# Reshaping a nanobody against the ribonuclease P protein

Target, the ribonuclease P protein component from Alphaproteobacteria: MRRRADFLALRQAQGCSTKSFLAVKRPRNDDDSTIRFGFTVTKKIGKAVRRNRIRRRLREAARAVGPGHGEPGCDYVLIARAAAADRGWSALLDDLRRALLSLARNPK

Starting nanobody, numbered sequentially along its chain: QVQLQESGGGLVQPGGSLRLSCAASGFNIDEALVSWVRQAPGEGREWVSSIVSEVGLTFYAKSVKGRFTIARDNVKNTLYLLMDSLKSDDTAVYYCAKTGEGGPGDGPSWGQGTQVTVSS

The predicted pose of the binder on its target:
Amino acid sequence: MRRRADFLALRQAQGCSTKSFLAVKRPRNDDDSTIRFGFTVTKKIGKAVRRNRIRRRLREAARAVGPGHGEPGCDYVLIARAAAADRGWSALLDDLRRALLSLARNPK
Amino acid sequence: QVQLQESGGGLVQPGGSLRLSCAASGFNIDEALVSWVRQAPGEGREWVSSIVSEVGLTFYAKSVKGRFTIARDNVKNTLYLLMDSLKSDDTAVYYCAKTGEGGPGDGPSWGQGTQVTVSS
């Protein structure tokens, strides 16, 4: 009982912060097993050229990492931080892998 | 260093209202996912509500949706939980929490909690 309640709390804590972004998981509760990513880059991060760079980098990271690490039937929103523009590519992919694993983790 | 301090709990009758506060320091609540979590006696922790205020996203557990409202005051760096239509099942210690940023030992940060008791 305690372990089940802790498991439910962990599933319902739907965010994981990294240096590059905050990842938020939203299960869709539909019959579609597709994994979807959305990207939010607010104007306070910088000018349009920089925001477009960040969005592109996050989209490319999601294409690389999502199929192997995303949870079927879930939407993910990546809310960018300024560091995403200049984060090393391997580090950005690693940030996303860890975030997706953290959001999918089932306590044992 | 990250610090969270909850207040505003107390004893209320069923149907009553309370506003909880969580004063944050060591980080900007506008840039984080911050949450309310509760723990009833003898139970595990139950997620209640979250906010990502930078992008205007709020989330509520089904058990509290329509009754509770999460809000913040960025000037005071303070998170709020406005609780209406309280029921005995809402009796718990309420904590605010911030997700970690992924370093060693950088798990979620929790406050000390504030007791809410809904008397029958």

The target site spans strands (Q14 to S17, L22, V24, I79) and neighboring helices and loops carrying positively charged K44, R81 and R98. All structures and binding effects here come from computer prediction, not laboratory measurement.

## V34->L and S53->P

How do these replacements change binding?

Result: They erode predicted binding relative to the start. Neither original residue, in CDR1 and CDR2 respectively, steadily touches the target, and the variant cannot be placed reliably, so contacts offer no explanation.

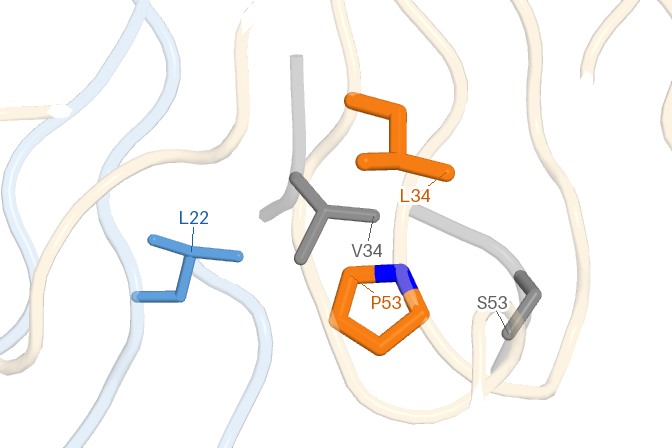
V34->L and S53->P near target L22, with old side chains gray, new ones orange and target residues blue. Here and below, any dashes link polar atoms that lie close in one sampled model; the text follows the consensus of the predictions, so the two can differ.

## L33->W and G100->L

Does this pair make a stronger partner than the start?

Result: No, a weaker one is predicted. CDR1's L33 rests against target L22 and V24, while CDR3's G100 grazes target S17. The added bulk may not fit, but the variant's placement is uncertain.

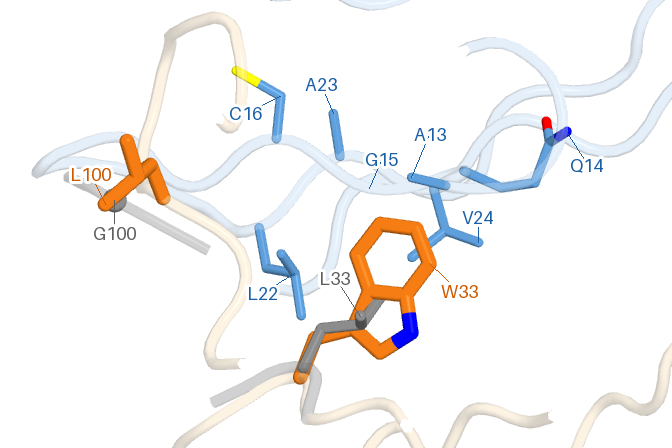
L33->W and G100->L, overlaid on the earlier pose, near target G15, L22 and V24.

## E31->W and G102->V

With these replacements, is binding tightened or loosened?

Result: Greatly tightened, in the model, making this the current lead. In CDR3, G102 only brushes target S17; valine forms a backbone-to-backbone hydrogen bond with it and nestles against target C16, R98 and A99. Its branched side chain plausibly suits strand-like pairing. In CDR1, W31 trades a backbone hydrogen bond to target R81 for packing against it. Either replacement, or both, could supply the gain.

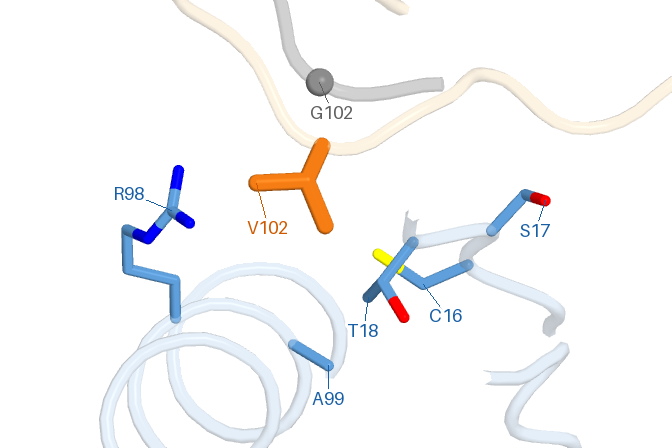
G102->V beside target C16, S17, R98 and A99.

## W31->Q and L33->V

What does this CDR1 pair do to binding?

Result: It sharply erodes predicted binding. In the current lead, W31 lies against target R81, and L33 against target A13 to G15 and V24. Smaller side chains may cover these surfaces poorly, though no reliable pose confirms it.

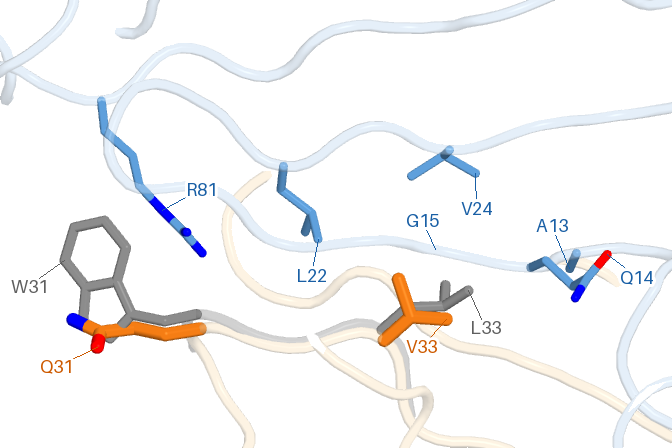
W31->Q and L33->V near target A13, V24 and R81.

## E101->D and V102->G

Is this CDR3 variant a stronger partner than the current lead?

Result: No, a far weaker one, as modelled. Position 101 keeps touching target S17, but glycine loses valine's packing and backbone hydrogen bond. W31 also parts from target R81, suggesting that V102 steadies the wider interface.

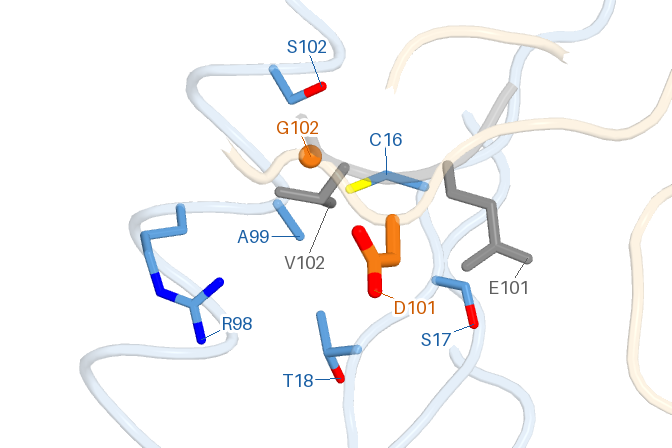
E101->D and V102->G beside target C16, S17 and R98.

## E54->L and T99->N

Does this pair tighten or loosen binding?

Result: It tightens predicted binding and becomes the current lead. CDR2's position 54 exchanges a salt bridge with target K44 for packing on target T42, while CDR3's position 99 moves from target G15 to L10. In the shifted pose, binder D30 takes over the salt bridge and W31 reaches target K44 and I45, which may more than repay the loss.

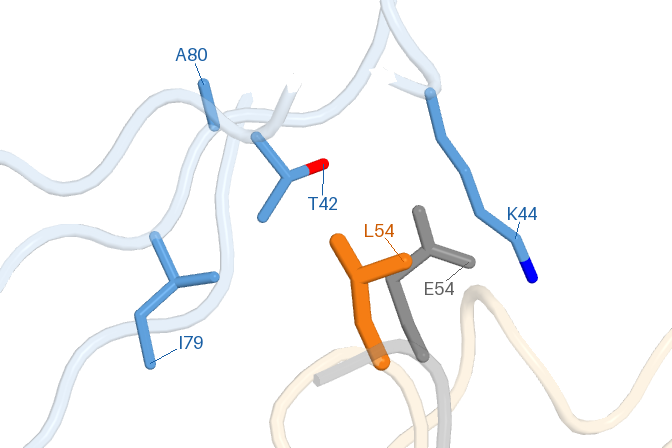
E54->L near target T42, K44 and I79.

## D30->T and P104->L

How does binding respond to these replacements?

Result: It is predicted to weaken. In CDR1, neutral threonine cannot keep D30's salt bridge with target K44. In CDR3, leucine loses proline's contact with target R98 and finds no steady substitute.

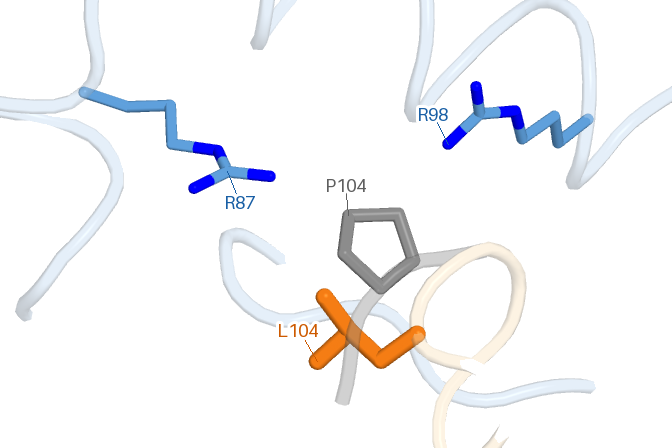
P104->L near target R87 and R98.

## W31->E and N99->D

Do two added acids give the target a stronger partner?

Result: No, a weaker one is expected. W31 covers target K44, I45 and R81, whereas glutamate merely skims R81. D99 loses asparagine's close fit against target L10. Nearby positive charge apparently does not make an acid a substitute for packing.

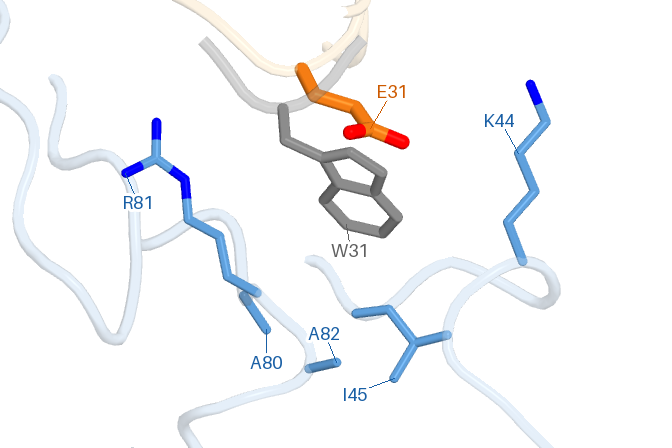
W31->E near target K44, I45 and R81.

## V55->A and P108->L

Is binding tighter or looser with this pair?

Result: Much looser, by prediction. CDR2's A55 still meets target I79, and CDR3's L108 keeps proline's contacts with target F7 and L10 while adding D6. Binder L57 leaves target V24, but the contacts do not explain so large a drop.

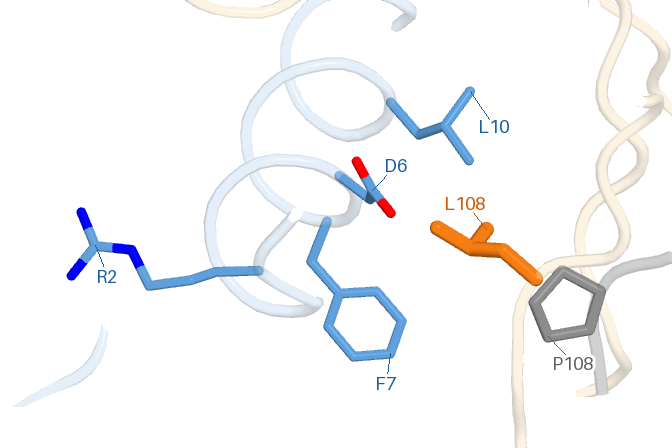
P108->L beside target D6, F7 and L10.

## L33->V and V102->S

What effect do these replacements have?

Result: They greatly erode modelled binding. V33 keeps target G15 but loses C16. Serine hydrogen-bonds to the backbone of target S17 yet lacks valine's packing on target C16 and R98, suggesting that a polar contact alone is insufficient.

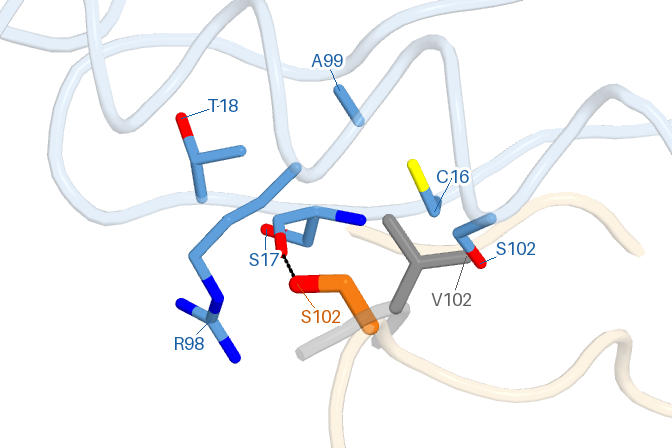
V102->S beside target C16, S17 and R98.

## D30->Y and P104->Q

Does the target gain a stronger partner here?

Result: No, a much weaker one is predicted. Tyrosine packs against target K44 and hydrogen-bonds to it, but cannot replace aspartate's charge. Glutamine gives up proline's contact with target R98, and binder W31 loses packing on target I45 and R81.

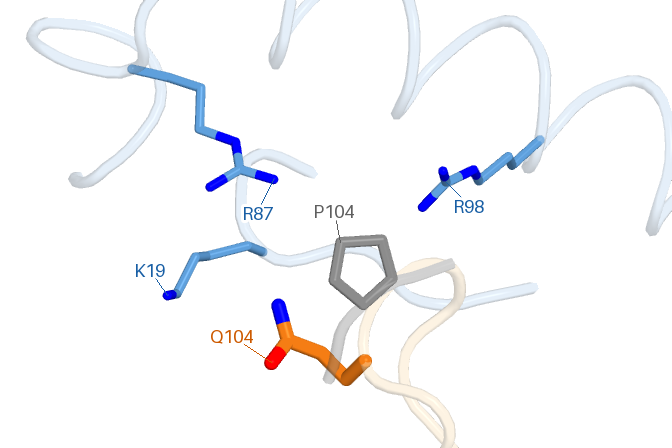
P104->Q near target K19, R87 and R98.

## W31->Y and V102->Q

Do these replacements tighten or loosen the hold?

Result: They loosen it greatly, in the model. Tyrosine keeps the backbone hydrogen bond to target R81, but its smaller ring loses tryptophan's packing. Glutamine retains valine's contacts and adds target T18, though burying a polar side chain may carry a cost. Binder E101 also loses its salt bridge with target R81.

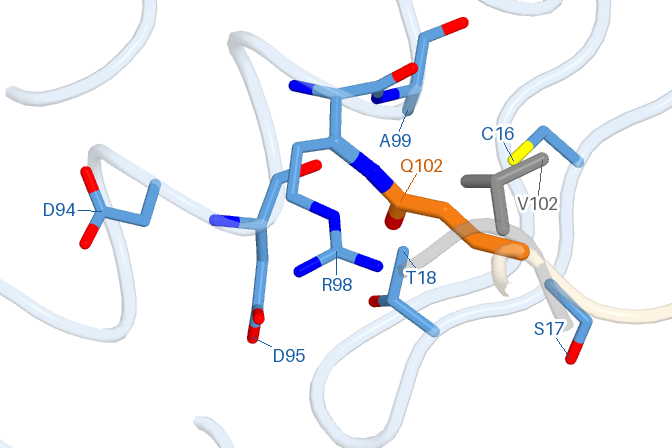
V102->Q beside target C16, S17, T18 and R98.

## F59->G and G105->Y

How does this pair alter binding?

Result: Predicted binding stays about the same, and the current lead stands. Removing the F59 ring from CDR2 loses contact with target V24, while CDR3's position 105 only grazes target K19 either way. That ring seems dispensable in this setting.

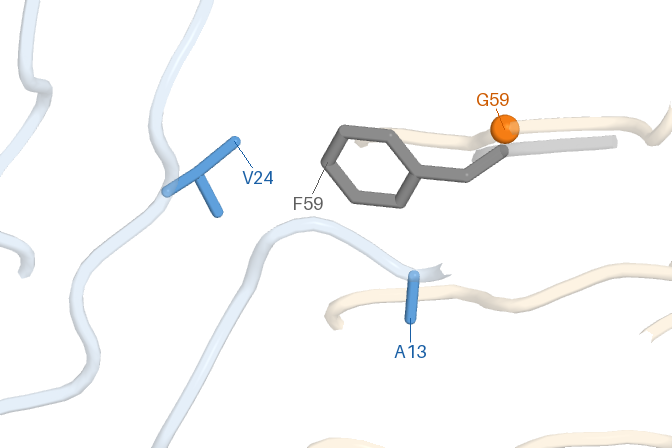
F59->G near target A13 and V24.

## S50->Y and V102->Y

Do two tyrosines make a stronger partner?

Result: No, a weaker one, as computed. In CDR2, Y50 goes beyond serine's faint contact, hydrogen-bonding to the backbone of target A13 and Q14. Y102 still meets target C16 and R98 and adds target S102, but loses backbone pairing with target S17, which may outweigh the additions.

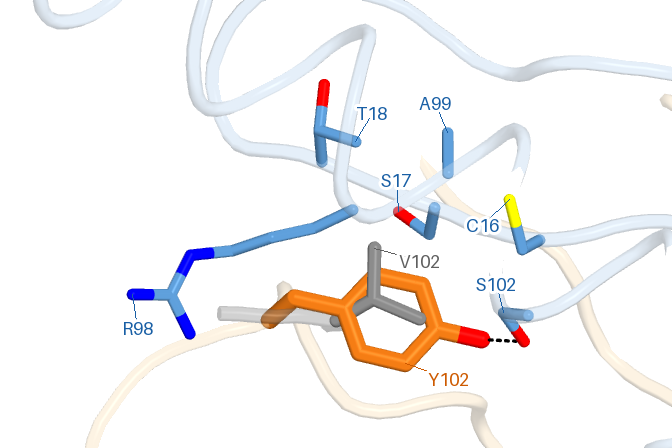
V102->Y beside target C16, S17, R98 and S102.

## S53->P and E101->D

With this pair, is binding tightened or loosened?

Result: Tightened, by prediction, so this becomes the current lead. The shorter D101 keeps the salt bridge with target R81, leaves target K19 and gains a hydrogen bond to target S17. Position 53 still makes no steady contact, though proline may stiffen CDR2. Both replacements appear in earlier losing variants, so their companions or background probably matter.

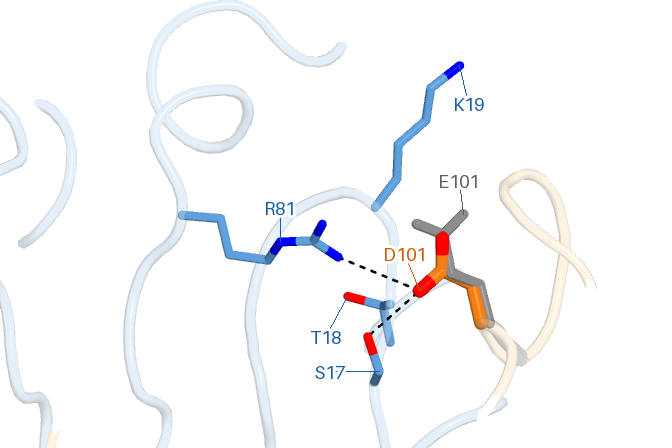
E101->D near target S17, T18, K19 and R81.

## G100->A and G103->D

How does replacing these CDR3 glycines change binding?

Result: It boosts predicted binding, and both replacements are kept. Where the glycines hardly touch the target, A100 pairs its backbone with target G15 and S17, and D103 forms a salt bridge with target R98. A less flexible loop may favor this pairing. The pose shifts, and the gains apparently outweigh binder D30 and W31 letting go of target K44.

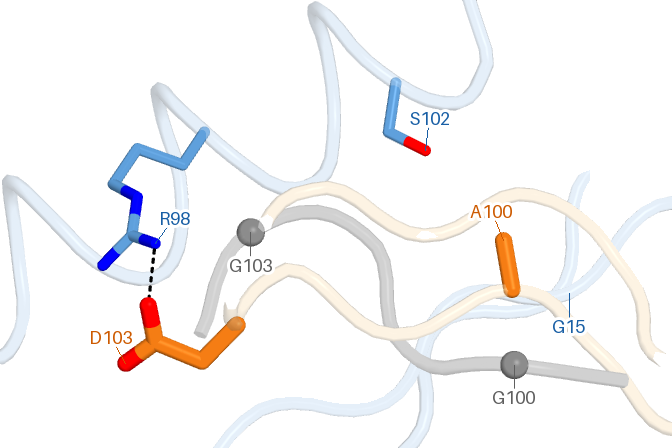
G100->A and G103->D near target G15, R98 and S102.

## What this target wants from a binder

The best design overall, predicted to bind far better than the start: QVQLQESGGGLVQPGGSLRLSCAASGFNIDWALVSWVRQAPGEGREWVSSIVPLVGLTFYAKSVKGRFTIARDNVKNTLYLLMDSLKSDDTAVYYCAKNADVDPGDGPSWGQGTQVTVSS

It carries E31->W, S53->P, E54->L, T99->N, G100->A, E101->D, G102->V and G103->D.

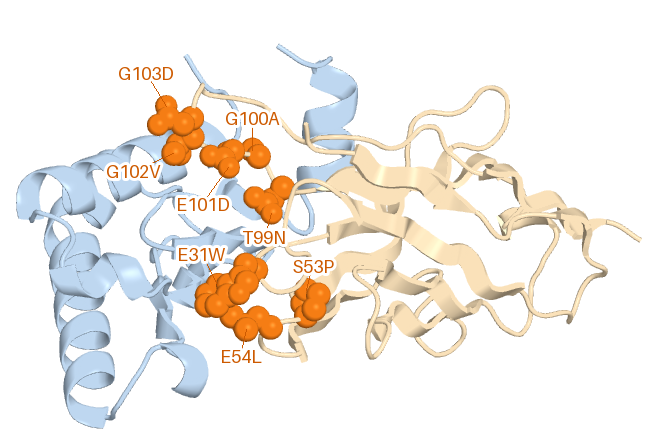
The final complex, with the target pale blue, the binder pale orange and changed side chains as orange spheres.

The predictions favor a CDR3 that pairs its backbone with target G15 and S17, using small alanine at 100 and compact, hydrophobic valine at 102. Short polar residues at 99 and 101 accompany them, with an acid at 103 facing target R98. They also favor a broad tryptophan at 31 against target I45 and R81. Aliphatic CDR2 residues at 52, 54 and 55 cover the target patch around L22, T42 and I79.

Because replacements come in pairs, individual blame is uncertain. Still, the predictions discourage glycine, polar or bulky residues at binder position 102, smaller side chains at 31, and replacing L33, P104 or P108. Extra contacts seem a poor trade when they cost the backbone pairing.